# Shaping a minibinder against a DUF6916 protein

The target was a DUF6916 domain-containing protein from Colwelliaceae, and the sequence used may represent just one of its domains.

Target sequence: MDAYNYQQLSQLIGEAVQVSDQQGNQVSLKIIEVNKGQLDGEQWEAFSVIYTSDEAMNISQGTYRFSHQAFGQIDLFLSPNSAVEFETIVTRSRAQEAQAGSQA

The starting design was a three-helix minibinder of 65 residues.

Starting sequence: MSFFEKLYNFLKDWIPDKLKLSESDKEIFLTLFEHFLRKEGLEPKDEKEIEESFELFQKVKKEIQ

A model of the two together, with the target as the first chain:
């Protein structure tokens, strides 16, 4: 069951998530936006999540582990938009969504 | 610069960073393409443009490898 989905993340706007690298370094980022992706449709699920930090951070583009009680842990590709704004995008085939939970 | 010229340059820079994920080529492409569209403020014209973009992704991936 994939709890990291558009509805769940939209309910978490304003909350902090923990983001860790493979060396165990952790930062806290706040969710500020959740948007449907342009490729979202019958064949693909696509959405983006925008995060912000209180302080400027030099976070390299790459894969990090995101954690929150609502979704558990998930590895996501993170792209910096600025020193304080960061973005993840989830894309997945809807044919592979058979194991995802139903939406309410 | 044309849509595909911008996409080519983007893919050249970004594919190496994304290849570390355990995902299919289609999933890697769709994630990078969403990032590209958001960064450039662009939209695909139709599904054919998306298909051609995926073909470009596959070409660039082969060139890098």
């Amino acid at each position: 069951m994939d709890a990291y989905n558009y509805q769940q993340l939209s309910q978490l706007i304003g909350e902090a998530v923990q983001v860790s690298d493979q060396q165990g370094n952790q930062v806290s980022l706040k969710i500020i936006e959740v948007n449907k992706g342009q490729l979202d449709g019958e064949q693909w699920e696509a959405f983006s999540v925008i995060y912000t930090s209180d302080e400027a951070m030099n976070i390299s583009q790459g894969t990090y582990r995101f954690s929150h009680q609502a979704f558990g842990q998930i590895d996501l590709f993170l792209s910096p938009n600025s020193a304080v704004e960061f973005e993840t995008i989830v894309t997945r085939s809807r044919a592979q969504e058979a194991q995802a939970g139903s939406q309410a | 610069m044309s849509f595909f010229e911008k996409l080519y340059n983007f893919l050249k820079d970004w594919i190496p960073d994304k290849l570390k994920l355990s995902e299919s080529d289609k999933e890697i492409f769709l994630t990078l393409f969403e990032h590209f569209l958001r960064k450039e403020g662009l939209e695909p014209k139709d599904e054919k443009e998306i298909e051609e973009s995926f073909e470009l992704f596959q070409k660039v991936k082969k060139e890098i490898q």

The target's site spanned strands bearing Trp44, Thr63, Phe77, Glu87, Ile89 and Thr91, flanked by loops bearing Gln38, Leu39 and Gln61. All structures and effects were computed, with nothing measured in a laboratory. Every substitution was in the binder, and each mutant was compared with the baseline, the best design up to that point.

## Asp17→Ala, Glu27→Asp and Ile50→Met

Asp17→Ala, Glu27→Asp and Ile50→Met: a worse predicted binder. Asp17 in helix 1 had hydrogen-bonded to target Gln61, Glu27 in helix 2 had bonded through its backbone to target Thr91, and Ile50 in helix 3 had touched target Leu39. The mutant could not be placed reliably, leaving the cause unresolved.

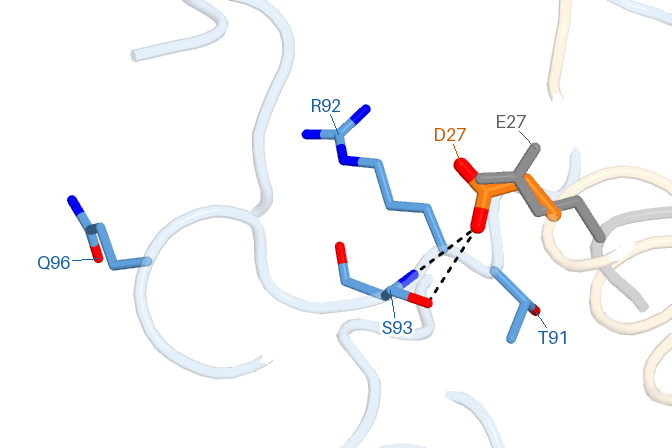
Glu27→Asp near target Thr91, Arg92 and Ser93, with the old side chain gray, the new one orange and target residues blue. The close-ups each come from a single predicted structure, whose polar contacts are dashed; the text follows the consensus of the predictions, so the two can differ.

## Arg38→Trp

With Arg38→Trp in helix 2, the binder's hold was predicted to loosen. Arginine had formed a salt bridge with target Glu87, which a bulky, uncharged tryptophan cannot replace. That was a plausible cause, although the mutant's position was uncertain.

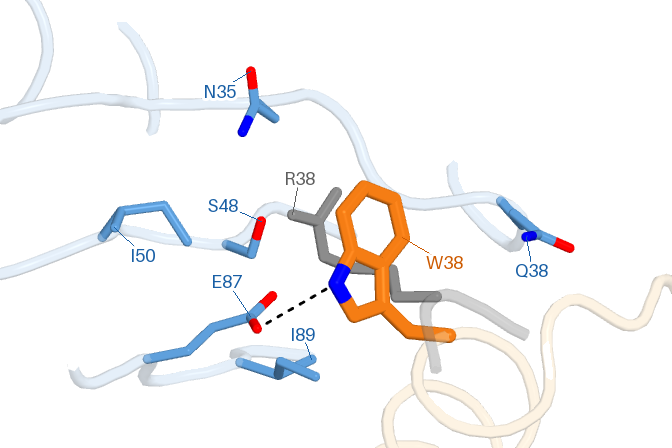
Arg38→Trp near target Ser48, Glu87 and Ile89.

## Glu43→Arg

With Glu43→Arg, the modelled binder held the target about as firmly, and the baseline stayed. Glutamate in this loop had rested against target Gln38, whereas arginine only grazed it. Charge here appeared to matter little.

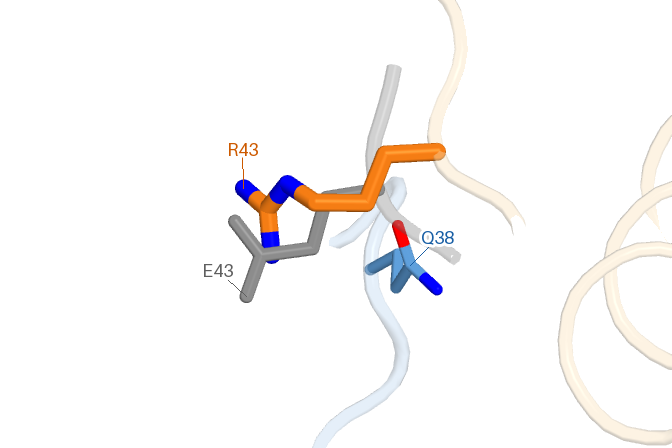
Glu43→Arg beside target Gln38.

## Glu27→Leu, Leu30→Gly and Glu47→Ser

Predicted binding for the Glu27→Leu, Leu30→Gly and Glu47→Ser mutant fell far below the baseline, with no dependable pose. Leu30 in helix 2 had nestled against target Leu39, Trp44 and Thr91. Glycine removes that packing and weakens helices, making it a suspect, though Glu27 also lay at the interface. Glu47 in helix 3 had made no lasting contact.

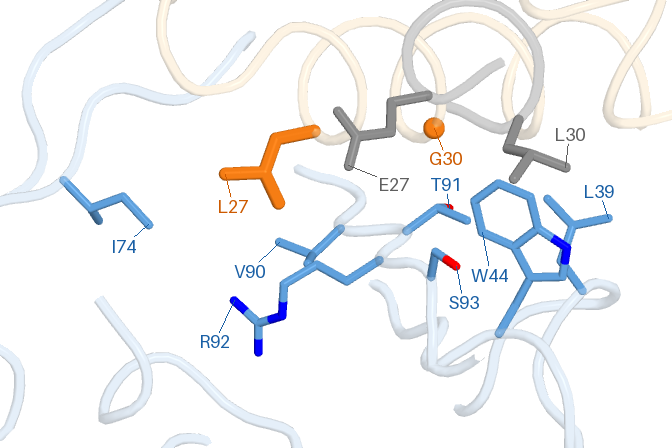
Leu30→Gly and Glu27→Leu near target Leu39, Trp44 and Thr91.

## Glu27→Pro and Leu37→Ala

Glu27→Pro and Leu37→Ala: a much worse predicted binder, with no settled position. Proline may have distorted helix 2 where its backbone met target Thr91, while alanine shortened a side chain in the same helix that had reached target Gln38.

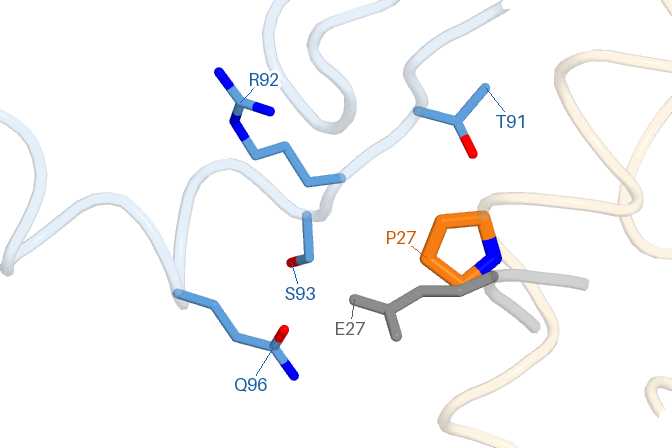
Glu27→Pro, laid onto the earlier design's pose, near target Thr91, Arg92 and Ser93.

## Lys18→Ile, Leu21→Ile and Glu43→Lys

With Lys18→Ile, Leu21→Ile and Glu43→Lys present, the hold was expected to tighten, and this mutant became the baseline. Position 18 in helix 1 still met target Phe77, and loop positions 21 and 43 still met target Thr63 and Gln38. Isoleucine may suit an aromatic neighbour better than charged lysine does, but the unchanged contacts singled out no substitution.

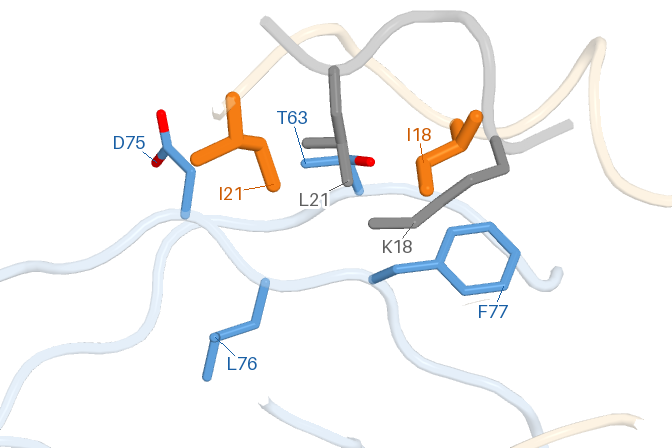
Leu21→Ile and Lys18→Ile near target Thr63, Asp75, Leu76 and Phe77.

## Asp17→Gly, Lys26→Phe and Glu34→Thr

With Asp17→Gly, Lys26→Phe and Glu34→Thr, the binder held far less firmly in the prediction and lacked a reliable pose. Glu34 in helix 2 had hydrogen-bonded to the backbone of target Gln38 and Leu39 and touched target Ile89, a reach threonine probably lacked. Losing Asp17's bond to target Gln61, or altering Lys26 against target Trp44, could also have contributed.

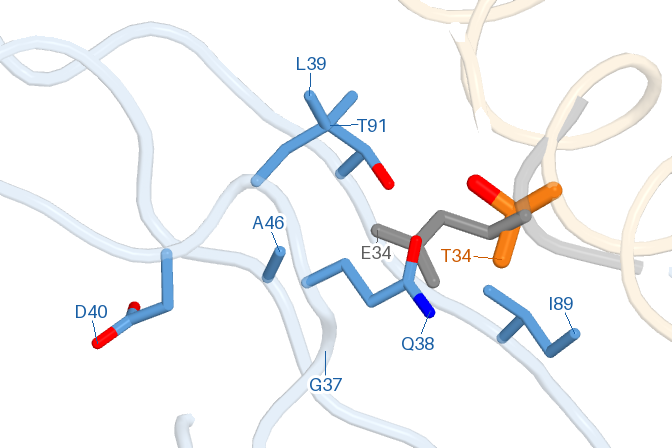
Glu34→Thr near target Gln38, Leu39 and Ile89.

## Lys26→Ile

Computed binding for Lys26→Ile seemed level with the baseline, which was retained. Both side chains lay against target Trp44 from helix 2, suggesting that lysine's hydrocarbon stem mattered more than its charge. Binder Ile21 lost touch with target Thr63 at no evident cost.

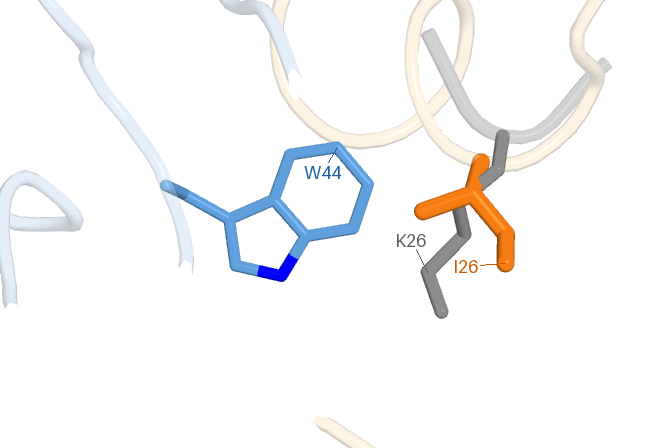
Lys26→Ile beside target Trp44.

## His35→Gly

His35→Gly: a worse predicted binder. The histidine ring in helix 2 had packed against target Phe77 and Ile89, whereas glycine only brushed the latter. New hydrogen bonds to target Gln61, Thr63 and Ser79 apparently could not compensate for the missing ring or a more flexible helix.

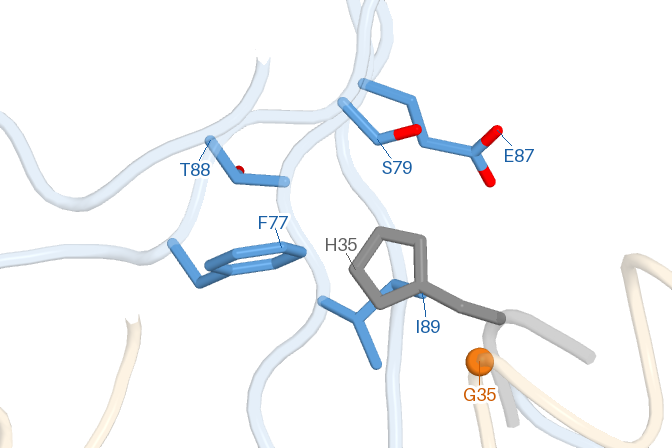
His35→Gly near target Phe77, Ser79 and Ile89.

## Glu34→Gln

Given Glu34→Gln, the hold was predicted to loosen. Glutamine still touched target Leu39 and Ile89 but lost the hydrogen bonds to the backbone of target Gln38 and Leu39. Binder Glu27 and Thr31 also lost their bonds to target Thr91. Keeping a polar tip here without its bonding partners may have been costly.

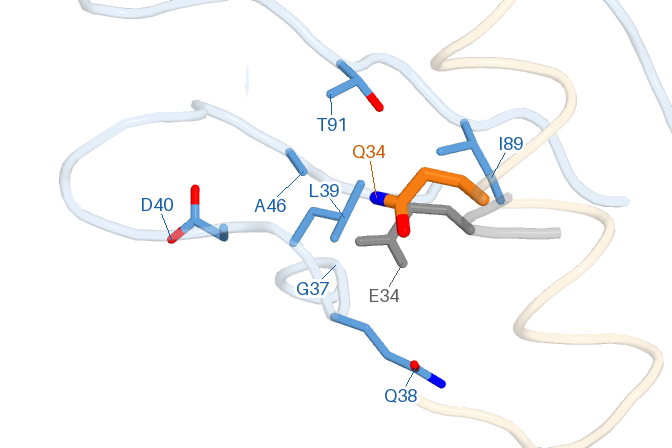
Glu34→Gln near target Gln38, Leu39, Ile89 and Thr91.

## Asp13→Glu, Leu30→Asp and Phe33→Met

With Asp13→Glu, Leu30→Asp and Phe33→Met, the modelled binder held less firmly. Position 30 traded target Trp44 for Leu39, putting a charge against a greasy surface, which was probably unfavorable. Met33 in helix 2 kept phenylalanine's contact with target Leu39, while position 13 in helix 1 lost a faint one with target Gln61.

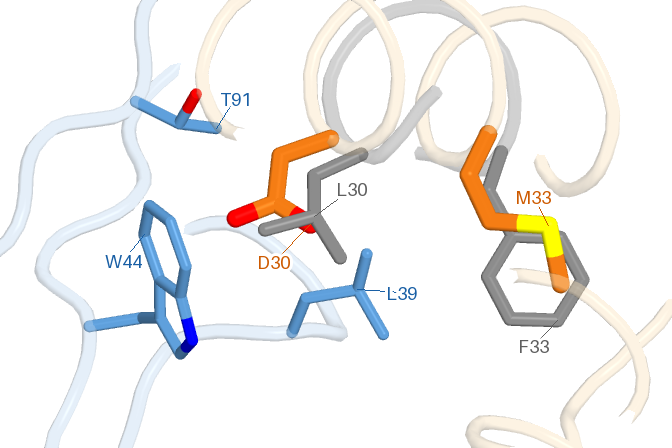
Leu30→Asp and Phe33→Met near target Leu39, Trp44 and Thr91.

## Pro44→Val

Predicted binding for Pro44→Val was higher than for the baseline, so it was carried forward. This loop proline had only skimmed target Gln38 and Leu39. Valine formed a backbone hydrogen bond to target Gln38, and binder Ile50 came against target Leu39. Unlike proline, valine has a backbone NH to donate, which may explain the gain.

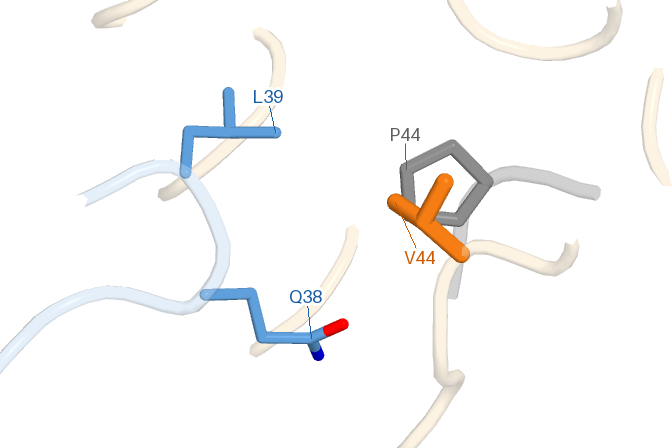
Pro44→Val near target Gln38 and Leu39.

## Glu27→Gly and Glu34→Asp

Glu27→Gly and Glu34→Asp: a far worse predicted binder that could not be positioned with confidence. Aspartate kept the charge but may have been too short to reach the backbone of target Gln38 and Leu39. Glycine removed a side chain that had touched target Trp44 and may have destabilized helix 2.

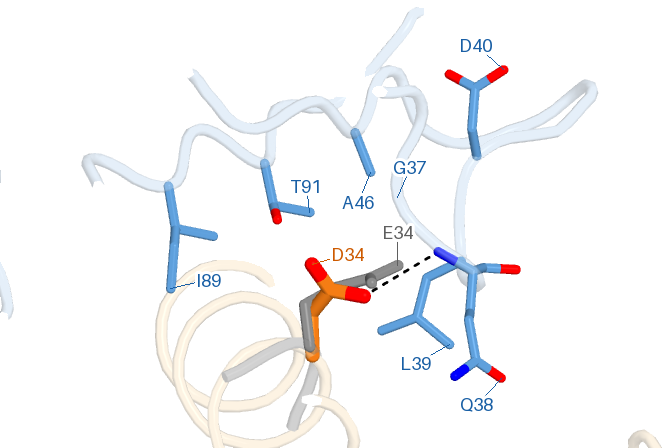
Glu34→Asp near target Gln38, Leu39 and Ile89.

## Glu27→Phe, Leu30→Glu and Lys43→Gln

With Glu27→Phe, Leu30→Glu and Lys43→Gln present, the hold was expected to loosen greatly. Position 27 lost target Trp44 and its backbone bond to target Thr91, while Gln43 still touched target Gln38. Glu30 kept leucine's neighbours, target Leu39, Trp44 and Thr91, but a charge probably suited that largely nonpolar patch poorly.

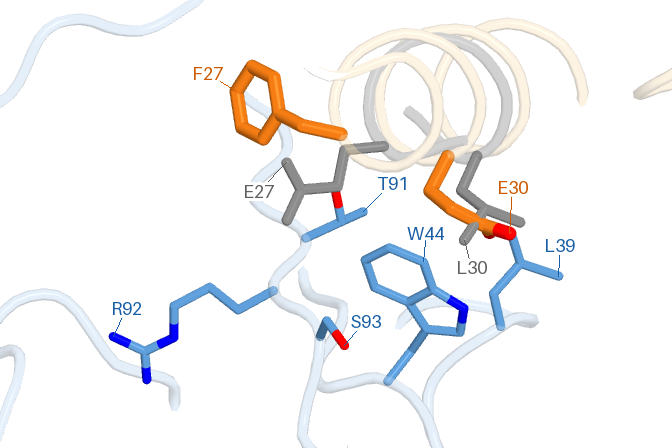
Leu30→Glu and Glu27→Phe near target Leu39, Trp44 and Thr91.

## Ile21→Val, Glu34→Gln and Leu42→Gln

With Ile21→Val, Glu34→Gln and Leu42→Gln, the modelled binder held much less firmly. Gln34 again lacked the bonds to the target's backbone, and those to target Thr91 again vanished. The smaller Val21 lost target Phe77, perhaps adding to the cost. Loop position 42 kept its backbone bond to target Gln38.

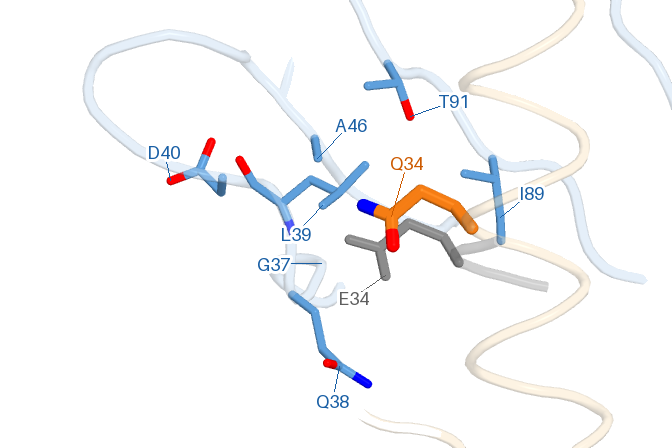
Glu34→Gln near target Gln38, Leu39 and Ile89.

## Glu34→Met and Glu52→Lys

Computed binding for Glu34→Met with Glu52→Lys exceeded the baseline, and both were kept. Methionine gave up glutamate's hydrogen bonds and touched only target Ile89, so those bonds were dispensable. A long nonpolar side chain may suit that neighbour without stranding a polar tip. Binder Asp17 switched its hydrogen bonding from target Gln61 to Thr63, and binder Ile21 reached target Asp75. Position 52 in helix 3 made no steady contact before or after, though an indirect contribution remained possible.

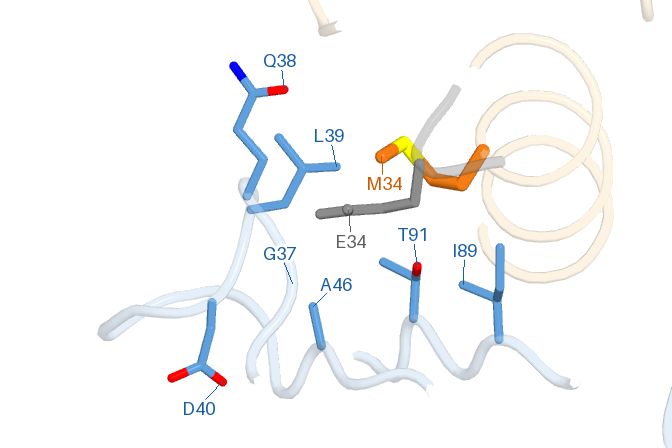
Glu34→Met near target Gln38, Leu39 and Ile89.

## Tyr8→Glu and Asp17→Glu

Tyr8→Glu and Asp17→Glu: essentially no change in predicted binding, so the baseline stayed. Glu17 preserved aspartate's hydrogen bonds to the side chain and backbone of target Thr63, suggesting that either acid served. Position 8 in helix 1 remained clear of the target.

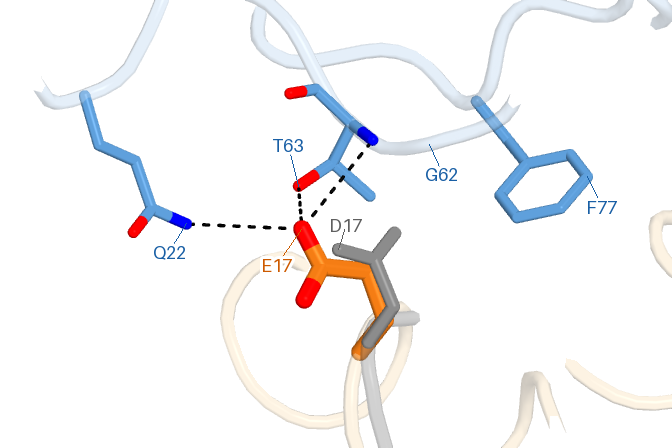
Asp17→Glu near target Gly62, Thr63 and Phe77.

## Lys20→Glu, Glu27→Gln and His35→Thr

Given Lys20→Glu, Glu27→Gln and His35→Thr, the hold was predicted to loosen. His35 had hydrogen-bonded to target Ser79 and the backbone of target Phe77, and packed against target Thr88 and Ile89. The smaller threonine kept only packing against target Phe77, a likely contributor. Position 27 also lost its bond to the backbone of target Ser93, and position 20 in helix 1 lost a faint contact with target Gln22.

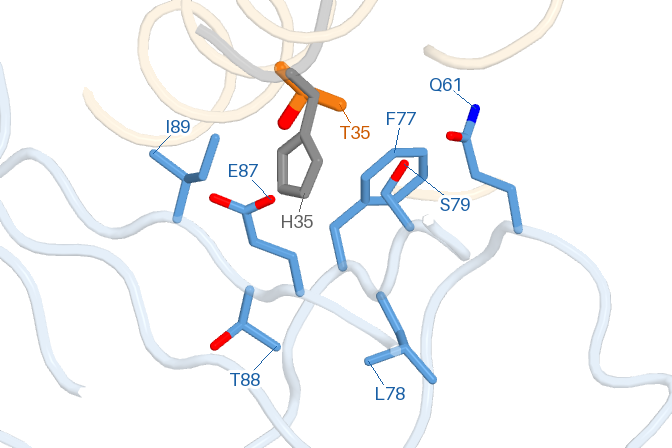
His35→Thr near target Phe77, Ser79, Thr88 and Ile89.

## Phe10→Arg and Ile50→Tyr

With Phe10→Arg and Ile50→Tyr, the modelled binder held far less firmly. Position 10 in helix 1 and position 50 in helix 3 only grazed target Gln61 and Leu39, respectively, before and after, so their own contacts did not explain the drop. Binder Asp17 lost its bonds to target Thr63, and binder His35 its bond to target Ser79, perhaps because packing within the binder had shifted.

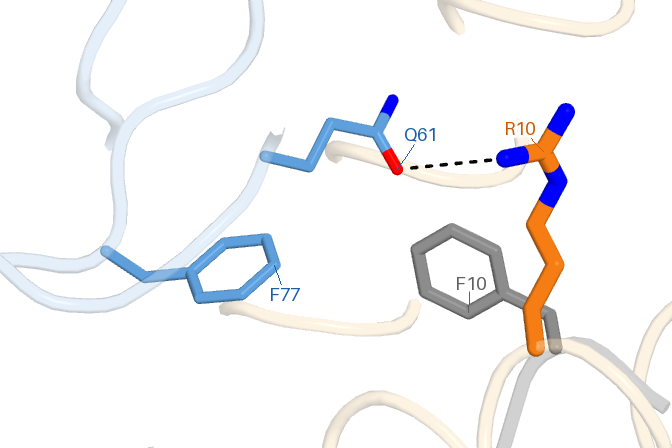
Phe10→Arg near target Gln61 and Phe77.

## The resulting design

The best design carried Lys18→Ile, Leu21→Ile, Glu34→Met, Glu43→Lys, Pro44→Val and Glu52→Lys. It was predicted to bind far better than the starting design, with a confidently modelled interface.

Final sequence: MSFFEKLYNFLKDWIPDILKISESDKEIFLTLFMHFLRKEGLKVKDEKEIEKSFELFQKVKKEIQ

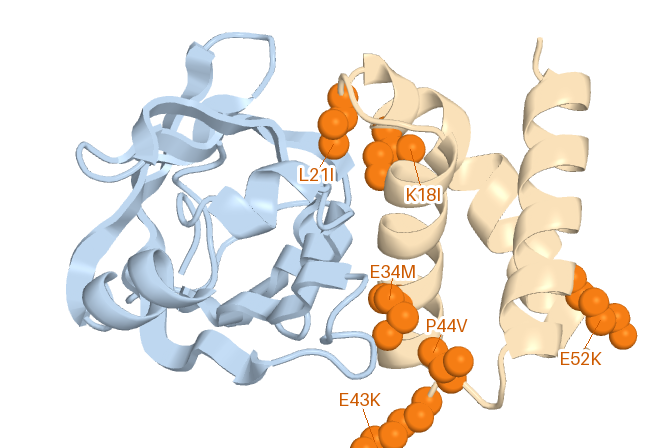
The final complex, with the target pale blue, the binder pale orange and side chains that differ from the start shown as orange spheres.

## What this target wants from a binder

The predictions favored nonpolar cover for the target's strands. Binder Trp14, Ile18 and Leu32 surrounded target Phe77, with Ile21 against target Thr63, Asp75 and Leu76. Binder Leu30 covered target Trp44 and Thr91, and Met34 met target Ile89. At binder position 26, lysine or isoleucine served against target Trp44.

The favored polar contacts were an acid at binder position 17 for target Thr63, His35 for target Phe77 and Ser79, Arg38 for target Glu87, and Glu27 for the backbone of target Ser93. Valine in place of proline at binder position 44 allowed a backbone bond to target Gln38.

The clearest binder substitutions to avoid, each tested alone, were Arg38→Trp, His35→Gly and Glu34→Gln. With less certainty, because they came in combinations, the predictions also disfavored glycine or acids at position 30, short side chains at 34, replacing Glu27, and pairing Phe10→Arg with Ile50→Tyr.